# Fitting an antibody to an aromatic surface with charged neighbours

How does a binder cover exposed aromatic rings while accommodating the charges beside them? Rings favor nonpolar company, whereas charged groups need water or a polar partner. This site on the protein with UniProt accession Q9YH85 presents both, spread over strands and loops.

Target: ASCIVSGYGHYLTFDGFSFDFQSSCALVLCTTIHGACERSDTFPTFTVTVTAKNEDRDTSLACVVKQVEVEVFNYYIVIHRAYKYTVMINNERLYLPLKLGQGKVNIFAFGFHIVVETDFGLKVVYDWKTFLSVTIPRSFQNLTYGLCGRYNGNPDDDLVAAGGTPRFGVTDFVQSWAKRDTFCR

Starting antibody Fv: VH: QVQLVQSGAEVKKPGSSVKVSCKASGGTFSSYFMNWVRQAPGQGLEWIGGIIPSFGYARYNAKFQGRVTITVDKSTTTAYMELSSLRSEDTAVYFCARESGRSYSWGMDVWGQGTTVTVSS VL: DIQMTQSPSSLSASVGDRVTITCKASQSIDSYVAWYQQKPGKAPKFLIYAASSLQSGVPDRFSGSGSGTDFTLTISSLQPEDFATYFCQQSYDSPYTFGQGTKLEIK

Every structure and binding outcome here is a computer prediction, with designs ranked by a model's score for the interface. Numbering is sequential along each chain, and antibody residues are marked VH or VL.

At the start, target Phe112 lies against VH Phe33, Trp47 and Arg59 and VL Ser94 and Tyr96. VH Phe33 and Ile52 cover target Phe110, while VL Tyr32 and Tyr92 meet target Tyr85. Each trial modifies the parent sequence, the best design up to that point.

## Trial 1: VH Ser54 to Glu, VH Ser105 to Pro, VL Ser94 to Asn

What happens when three loop serines become an acid, a proline and an amide?

Result: The design ranks far higher and becomes the parent sequence.

In CDR-H2, VH Ser54 only grazes target Lys123, whereas Glu forms a salt bridge with it, despite the like charge of target Glu117 nearby. In CDR-H3, VH Ser105 brushes target Gly111, while Pro rests against both Gly111 and Tyr85. VL Asn94 keeps serine's contact with target Phe112 and its backbone hydrogen bond to target Lys129. Charge pairing and added nonpolar contact are plausible causes, but no change is isolated.

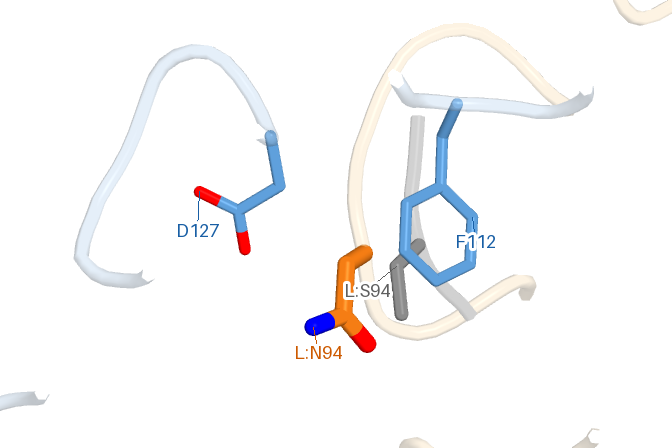
VL Ser94 to Asn near target Phe112 and Asp127, with the old side chain gray, the new one orange and target residues blue. Here and below, any dashes link polar atoms that lie close in one sampled model; the text counts only contacts that most of the models share.

## Trial 2: VH Gly27 to Tyr, Asn35 to Ser, Arg59 to Asn

How does a shorter, neutral residue at VH 59 fare alongside two CDR-H1 changes?

Result: It is inferior by the score, and the parent sequence stays.

VH Arg59 lies against target Phe112 and Phe131, hydrogen-bonds to His113 and pairs with Asp127. Asn retains only the Phe112 contact. VH 27 and 35 make no lasting target contact before or after, so suspicion falls on the lost arginine.

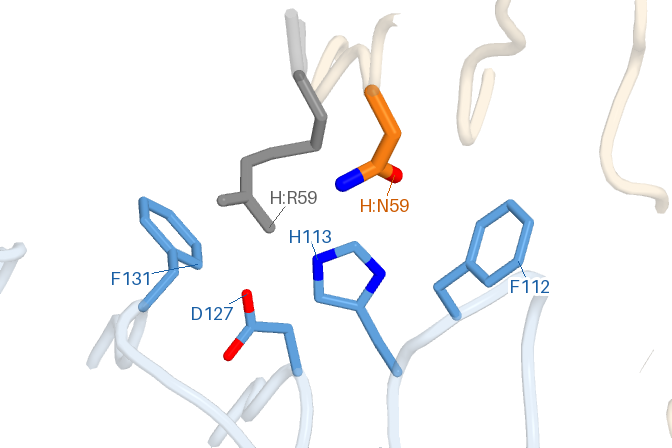
VH Arg59 to Asn, with target Phe112, His113, Asp127 and Phe131.

## Trial 3: VH Arg59 to Asn

What does this CDR-H2 change do alone?

Result: The design ranks lower and is set aside.

The same arginine contacts disappear. Target His113 gains contact with VH Phe55 and a hydrogen bond from VH Tyr57, but in this background these apparently do not make up for the long, charged side chain.

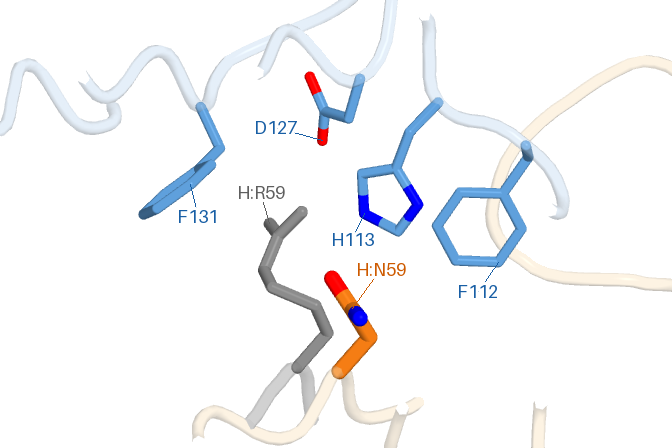
VH Arg59 to Asn beside target Phe112, His113, Asp127 and Phe131.

## Trial 4: VH Ser31 to Asp, VH Arg59 to Asn, VL Ser91 to Leu

What if VH Asn59 comes with an acid in CDR-H1 and a leucine in CDR-L3?

Result: The ranking is about level, so the parent sequence stands.

VH 31 skims target Phe110 as either residue, and VL Leu91 just reaches target Tyr85. VH Arg102 gains a backbone hydrogen bond with target Ala109, while VH Tyr104 leaves target Tyr85 and Leu96. The added changes seem to offset the arginine's loss, though their own faint contacts hardly explain how.

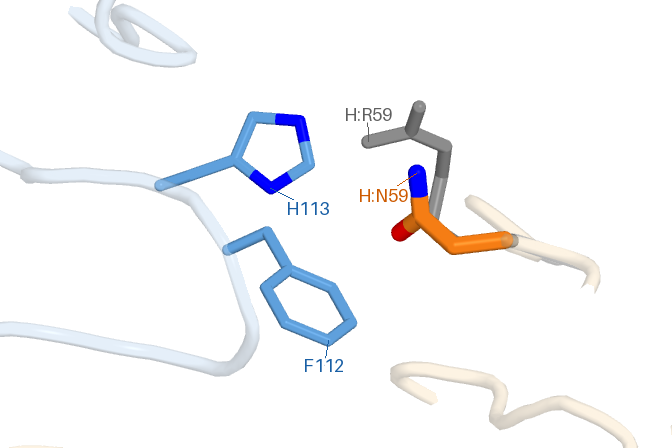
VH Arg59 to Asn near target Phe112 and His113, with the old binder laid onto the new pose.

## Trial 5: VH Gly27 to Tyr, Arg59 to Asn, Ser100 to Pro

And if VH Tyr27 and Asn59 are joined by a proline in CDR-H3?

Result: Slightly superior by the score, this combination becomes the parent sequence.

VH Asn59 again holds only target Phe112, and neither VH 27 nor VH 100 engages the target. Elsewhere, VH Ile52 and Tyr57 settle against target His113, and VH Phe33 replaces VH Phe55 on target Phe110. Proline restricts the backbone and may favor a useful loop shape. That remains an inference, since this design also differs from trial 2 at VH 35.

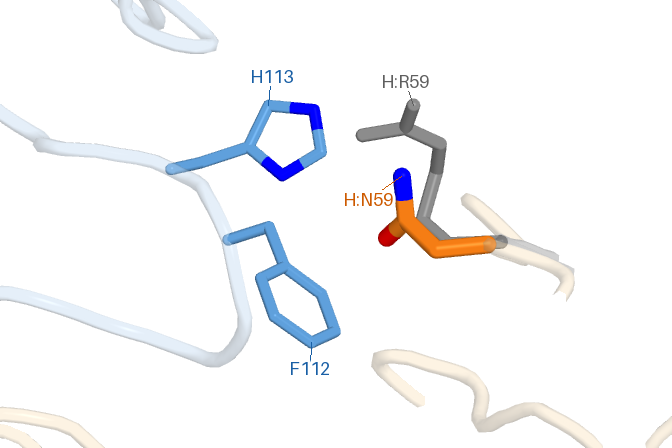
VH Arg59 to Asn with target Phe112 and His113, the old binder superimposed on the new pose.

## Trial 6: VH Asn59 to Tyr, Pro100 to Ser

What follows from an aromatic ring at VH 59 and a return to serine at VH 100?

Result: The pair ranks lower and is dropped.

Where Asn meets only target Phe112, Tyr also lies against His113 and Asp127 and hydrogen-bonds to both. The pose shifts, however, and VH Phe33 loses target Gly111 while VH Phe55 loses target Lys123. VH 100 stays off the target. Either the bulky ring or the freer loop could be responsible, so richer contacts at one position need not improve the whole.

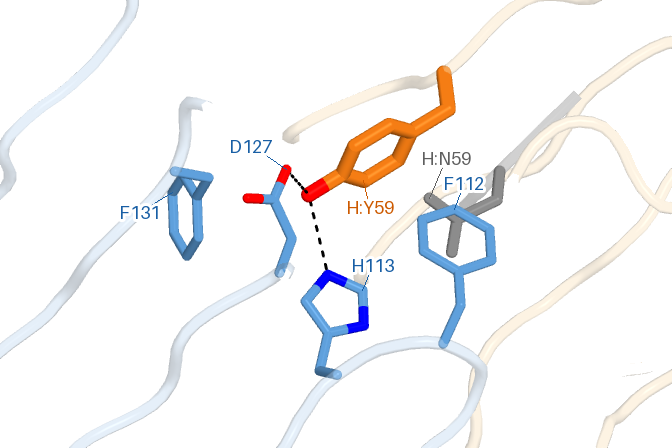
VH Asn59 to Tyr among target Phe112, His113, Asp127 and Phe131.

## Trial 7: VH Asn35 to Ser, Trp106 to Tyr, Gly107 to Tyr

How do adjacent tyrosines in CDR-H3 perform together with VH Ser35?

Result: This design is far inferior by the score, and none of it carries forward.

VH Tyr106 reaches target Tyr85 and Ala109, which Trp does not, while VH 35 and 107 remain out of contact. Meanwhile VH Arg102 comes off target Phe110, VH Pro105 comes off target Tyr85, and VH Ser103 loses its backbone hydrogen bond with target Ala109. The pattern suggests a disturbed CDR-H3.

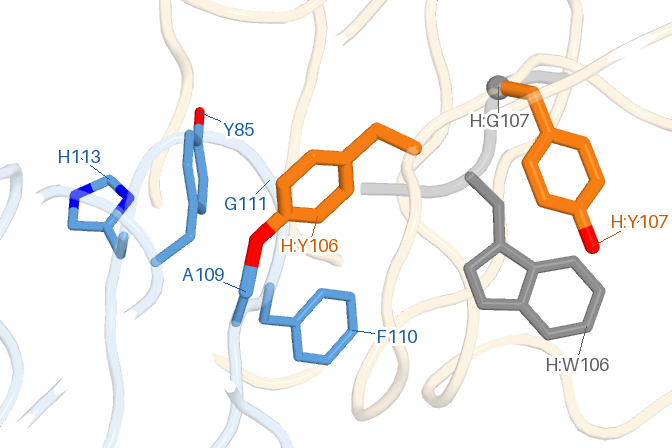
VH Trp106 to Tyr and Gly107 to Tyr, with target Tyr85, Ala109, Phe110, Gly111 and His113.

## Trial 8: VH Asn35 to Ser, Pro100 to Ser, Trp106 to Ala

Does it matter if these three side chains become smaller?

Result: The design ranks slightly lower, leaving the parent sequence in place.

None of these positions touches the target steadily before or after, so contacts do not explain the dip. Removing the proline or the tryptophan might loosen the loop.

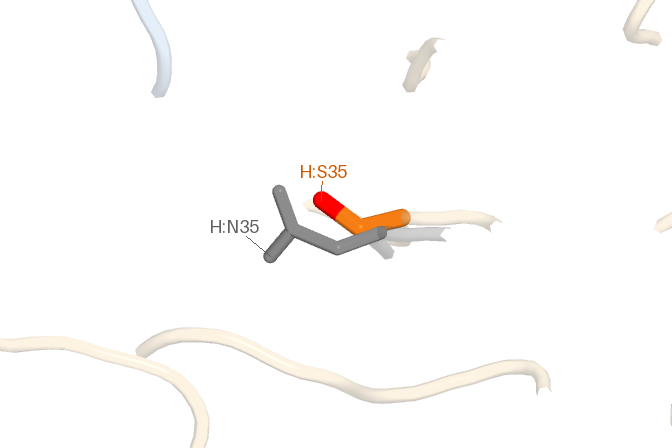
VH Asn35 to Ser, with no target residue close enough to draw.

## Trial 9: VH Asn35 to Ser, Trp106 to Tyr

What do these two changes do when VH Gly107 is left alone?

Result: The score is essentially unchanged, and the parent sequence is retained.

Neither position makes lasting target contact. This design differs from trial 7 only at VH 107, which ties that large drop to Gly107 to Tyr in this background. The loop probably needs glycine's small size or unusual backbone freedom.

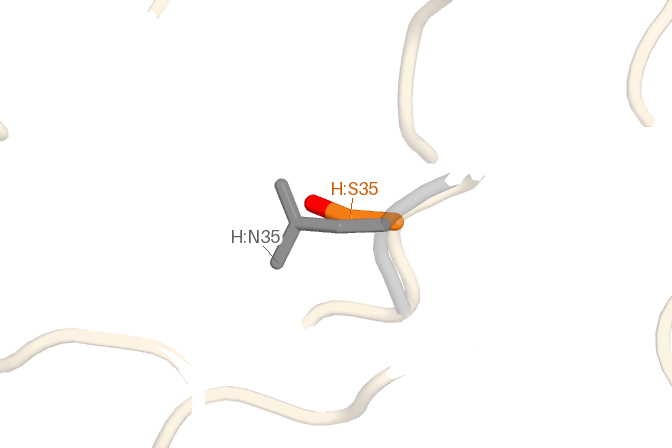
VH Asn35 to Ser, with no target residue within drawing range.

## Trial 10: VH Asn35 to Ser, Ser103 to Val, Trp106 to Tyr

What if a branched, nonpolar residue at VH 103 joins that pair?

Result: It ranks about even with the parent sequence and is not adopted.

VH Val103 keeps serine's hydrogen bond with target Ala109, and the other two positions stay clear of the target. The bond joins backbone to backbone, which likely explains why the side chain can vary.

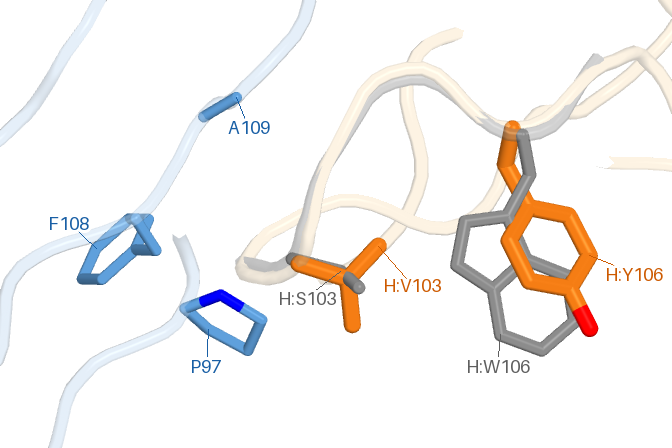
VH Ser103 to Val and Trp106 to Tyr, with target Pro97, Phe108 and Ala109.

## Trial 11: VH Asn35 to Ser, Phe55 to Leu, Ala58 to Thr

How does VH Ser35 combine with a leucine and a threonine in CDR-H2?

Result: The design ranks slightly higher, and all three changes enter the parent sequence.

VH Phe55 presses on target Val115 and Lys123, whereas Leu only brushes Lys123 and Val125. VH Thr58 makes a glancing contact with target His113 that Ala lacks, and VH 35 remains apart. Such light contacts offer no clear reason for the gain.

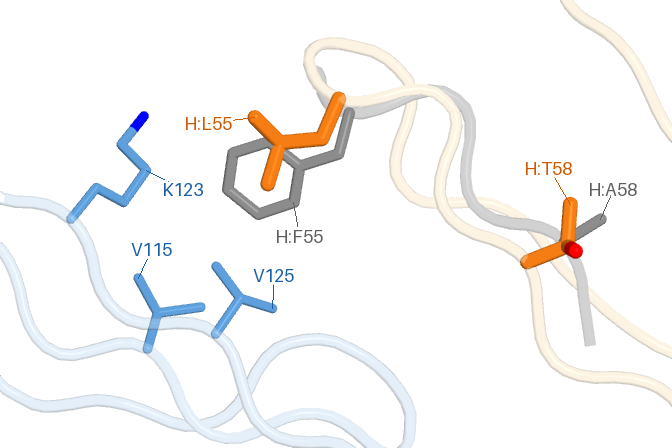
VH Phe55 to Leu and Ala58 to Thr, with target Val115, Lys123 and Val125.

## Trial 12: VH Leu55 to Trp, Thr58 to Ala, Trp106 to Tyr

Where does a large ring at VH 55, with Ala58 and Tyr106, place the design?

Result: By the score it is inferior, so the parent sequence holds.

VH Trp55 trades leucine's light touches for firm contact with target Phe110 and Val115. VH Ala58 gives up target His113, and VH 106 remains uninvolved. Since VH Tyr106 is tolerated in trials 9 and 10, the CDR-H2 pair is the likelier cause.

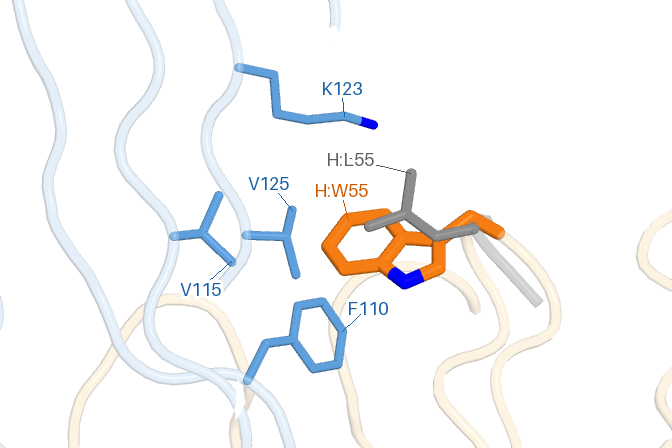
VH Leu55 to Trp near target Phe110, Val115, Lys123 and Val125.

## Trial 13: VL Tyr96 to Phe

What does removing this CDR-L3 hydroxyl do?

Result: The two designs rank about alike, and the parent sequence keeps Tyr.

Either ring sits against target Phe112, suggesting that the aromatic surface supplies the contact and the hydroxyl adds little.

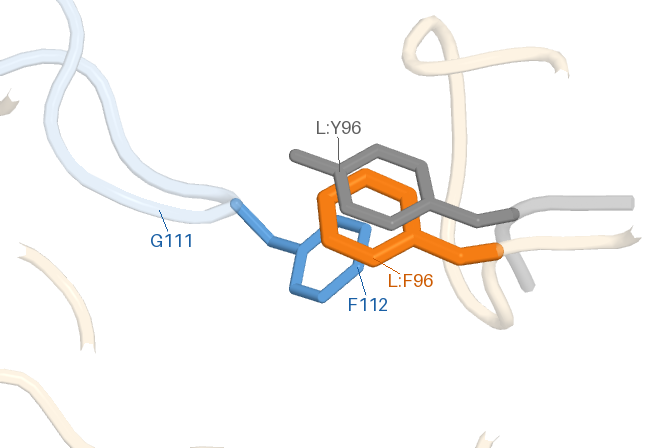
VL Tyr96 to Phe beside target Gly111 and Phe112.

## Trial 14: VH Leu55 to Phe, Thr58 to Ala

What happens when these CDR-H2 positions revert while VH Ser35 stays?

Result: The reversion is slightly inferior by the score and is not kept.

VH Phe55 regains its hold on target Val115 and Lys123, and VH Ala58 loses the light touch on target His113. This points to Leu55 and Thr58 as the source of trial 11's small gain, without separating the two.

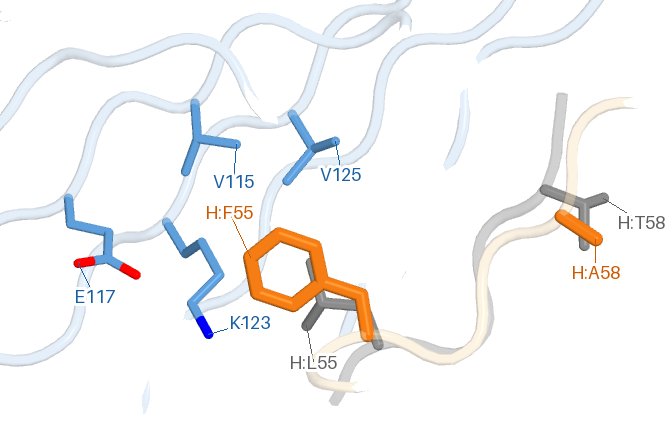
VH Leu55 to Phe and Thr58 to Ala, with target Val115, Glu117, Lys123 and Val125.

## The resulting design and what the target wants

The best design comes from trial 11. It ranks far higher than the start, and its interface is predicted with confidence. It carries VH Tyr27, Ser35, Glu54, Leu55, Thr58, Asn59, Pro100 and Pro105, plus VL Asn94.

Final sequence: VH: QVQLVQSGAEVKKPGSSVKVSCKASGYTFSSYFMSWVRQAPGQGLEWIGGIIPELGYTNYNAKFQGRVTITVDKSTTTAYMELSSLRSEDTAVYFCAREPGRSYPWGMDVWGQGTTVTVSS VL: DIQMTQSPSSLSASVGDRVTITCKASQSIDSYVAWYQQKPGKAPKFLIYAASSLQSGVPDRFSGSGSGTDFTLTISSLQPEDFATYFCQQSYDNPYTFGQGTKLEIK

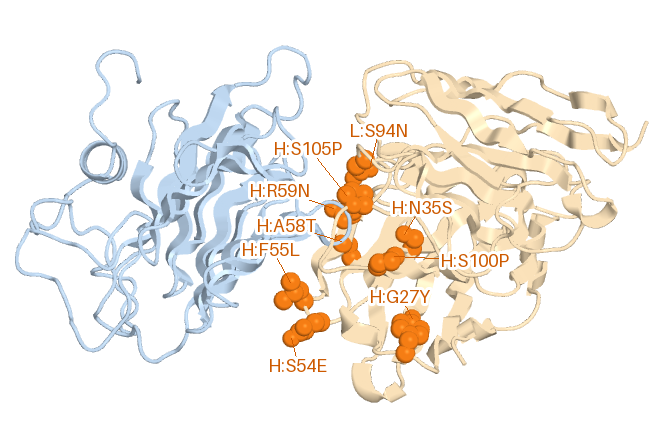
The whole final complex, with the target pale blue, the binder pale orange and side chains that differ from the start as orange spheres.

The predictions favor aromatic and nonpolar cover for the target's rings. Target Phe112 takes VH Trp47 and either Tyr or Phe at VL 96, flanked by VH Asn59 and VL Asn94. Target Phe110 takes VH Phe33 and Ile52, target Phe131 takes VH Tyr57, and target Tyr85 takes VH Pro105 with VL Tyr32 and Tyr92.

Around these, the models favor complementary polar groups: VH Arg102 with target Glu117, VL Asp93 with target Lys84, and the backbone of VH 102 and 103 with target Ala109. In the final model, VH Asn59 also hydrogen-bonds to target His113 and the Phe112 backbone. The largest gain comes jointly from VH Glu54, VH Pro105 and VL Asn94, although the Glu54 salt bridge is not among the final contacts.

The predictions also lean toward proline at VH 100 and, modestly, VH Leu55 with Thr58 over an aromatic residue with Ala58. They disfavor tyrosine in place of VH Gly107, VH Tyr59 paired with Ser100, and VH Arg59 to Asn without accompanying changes.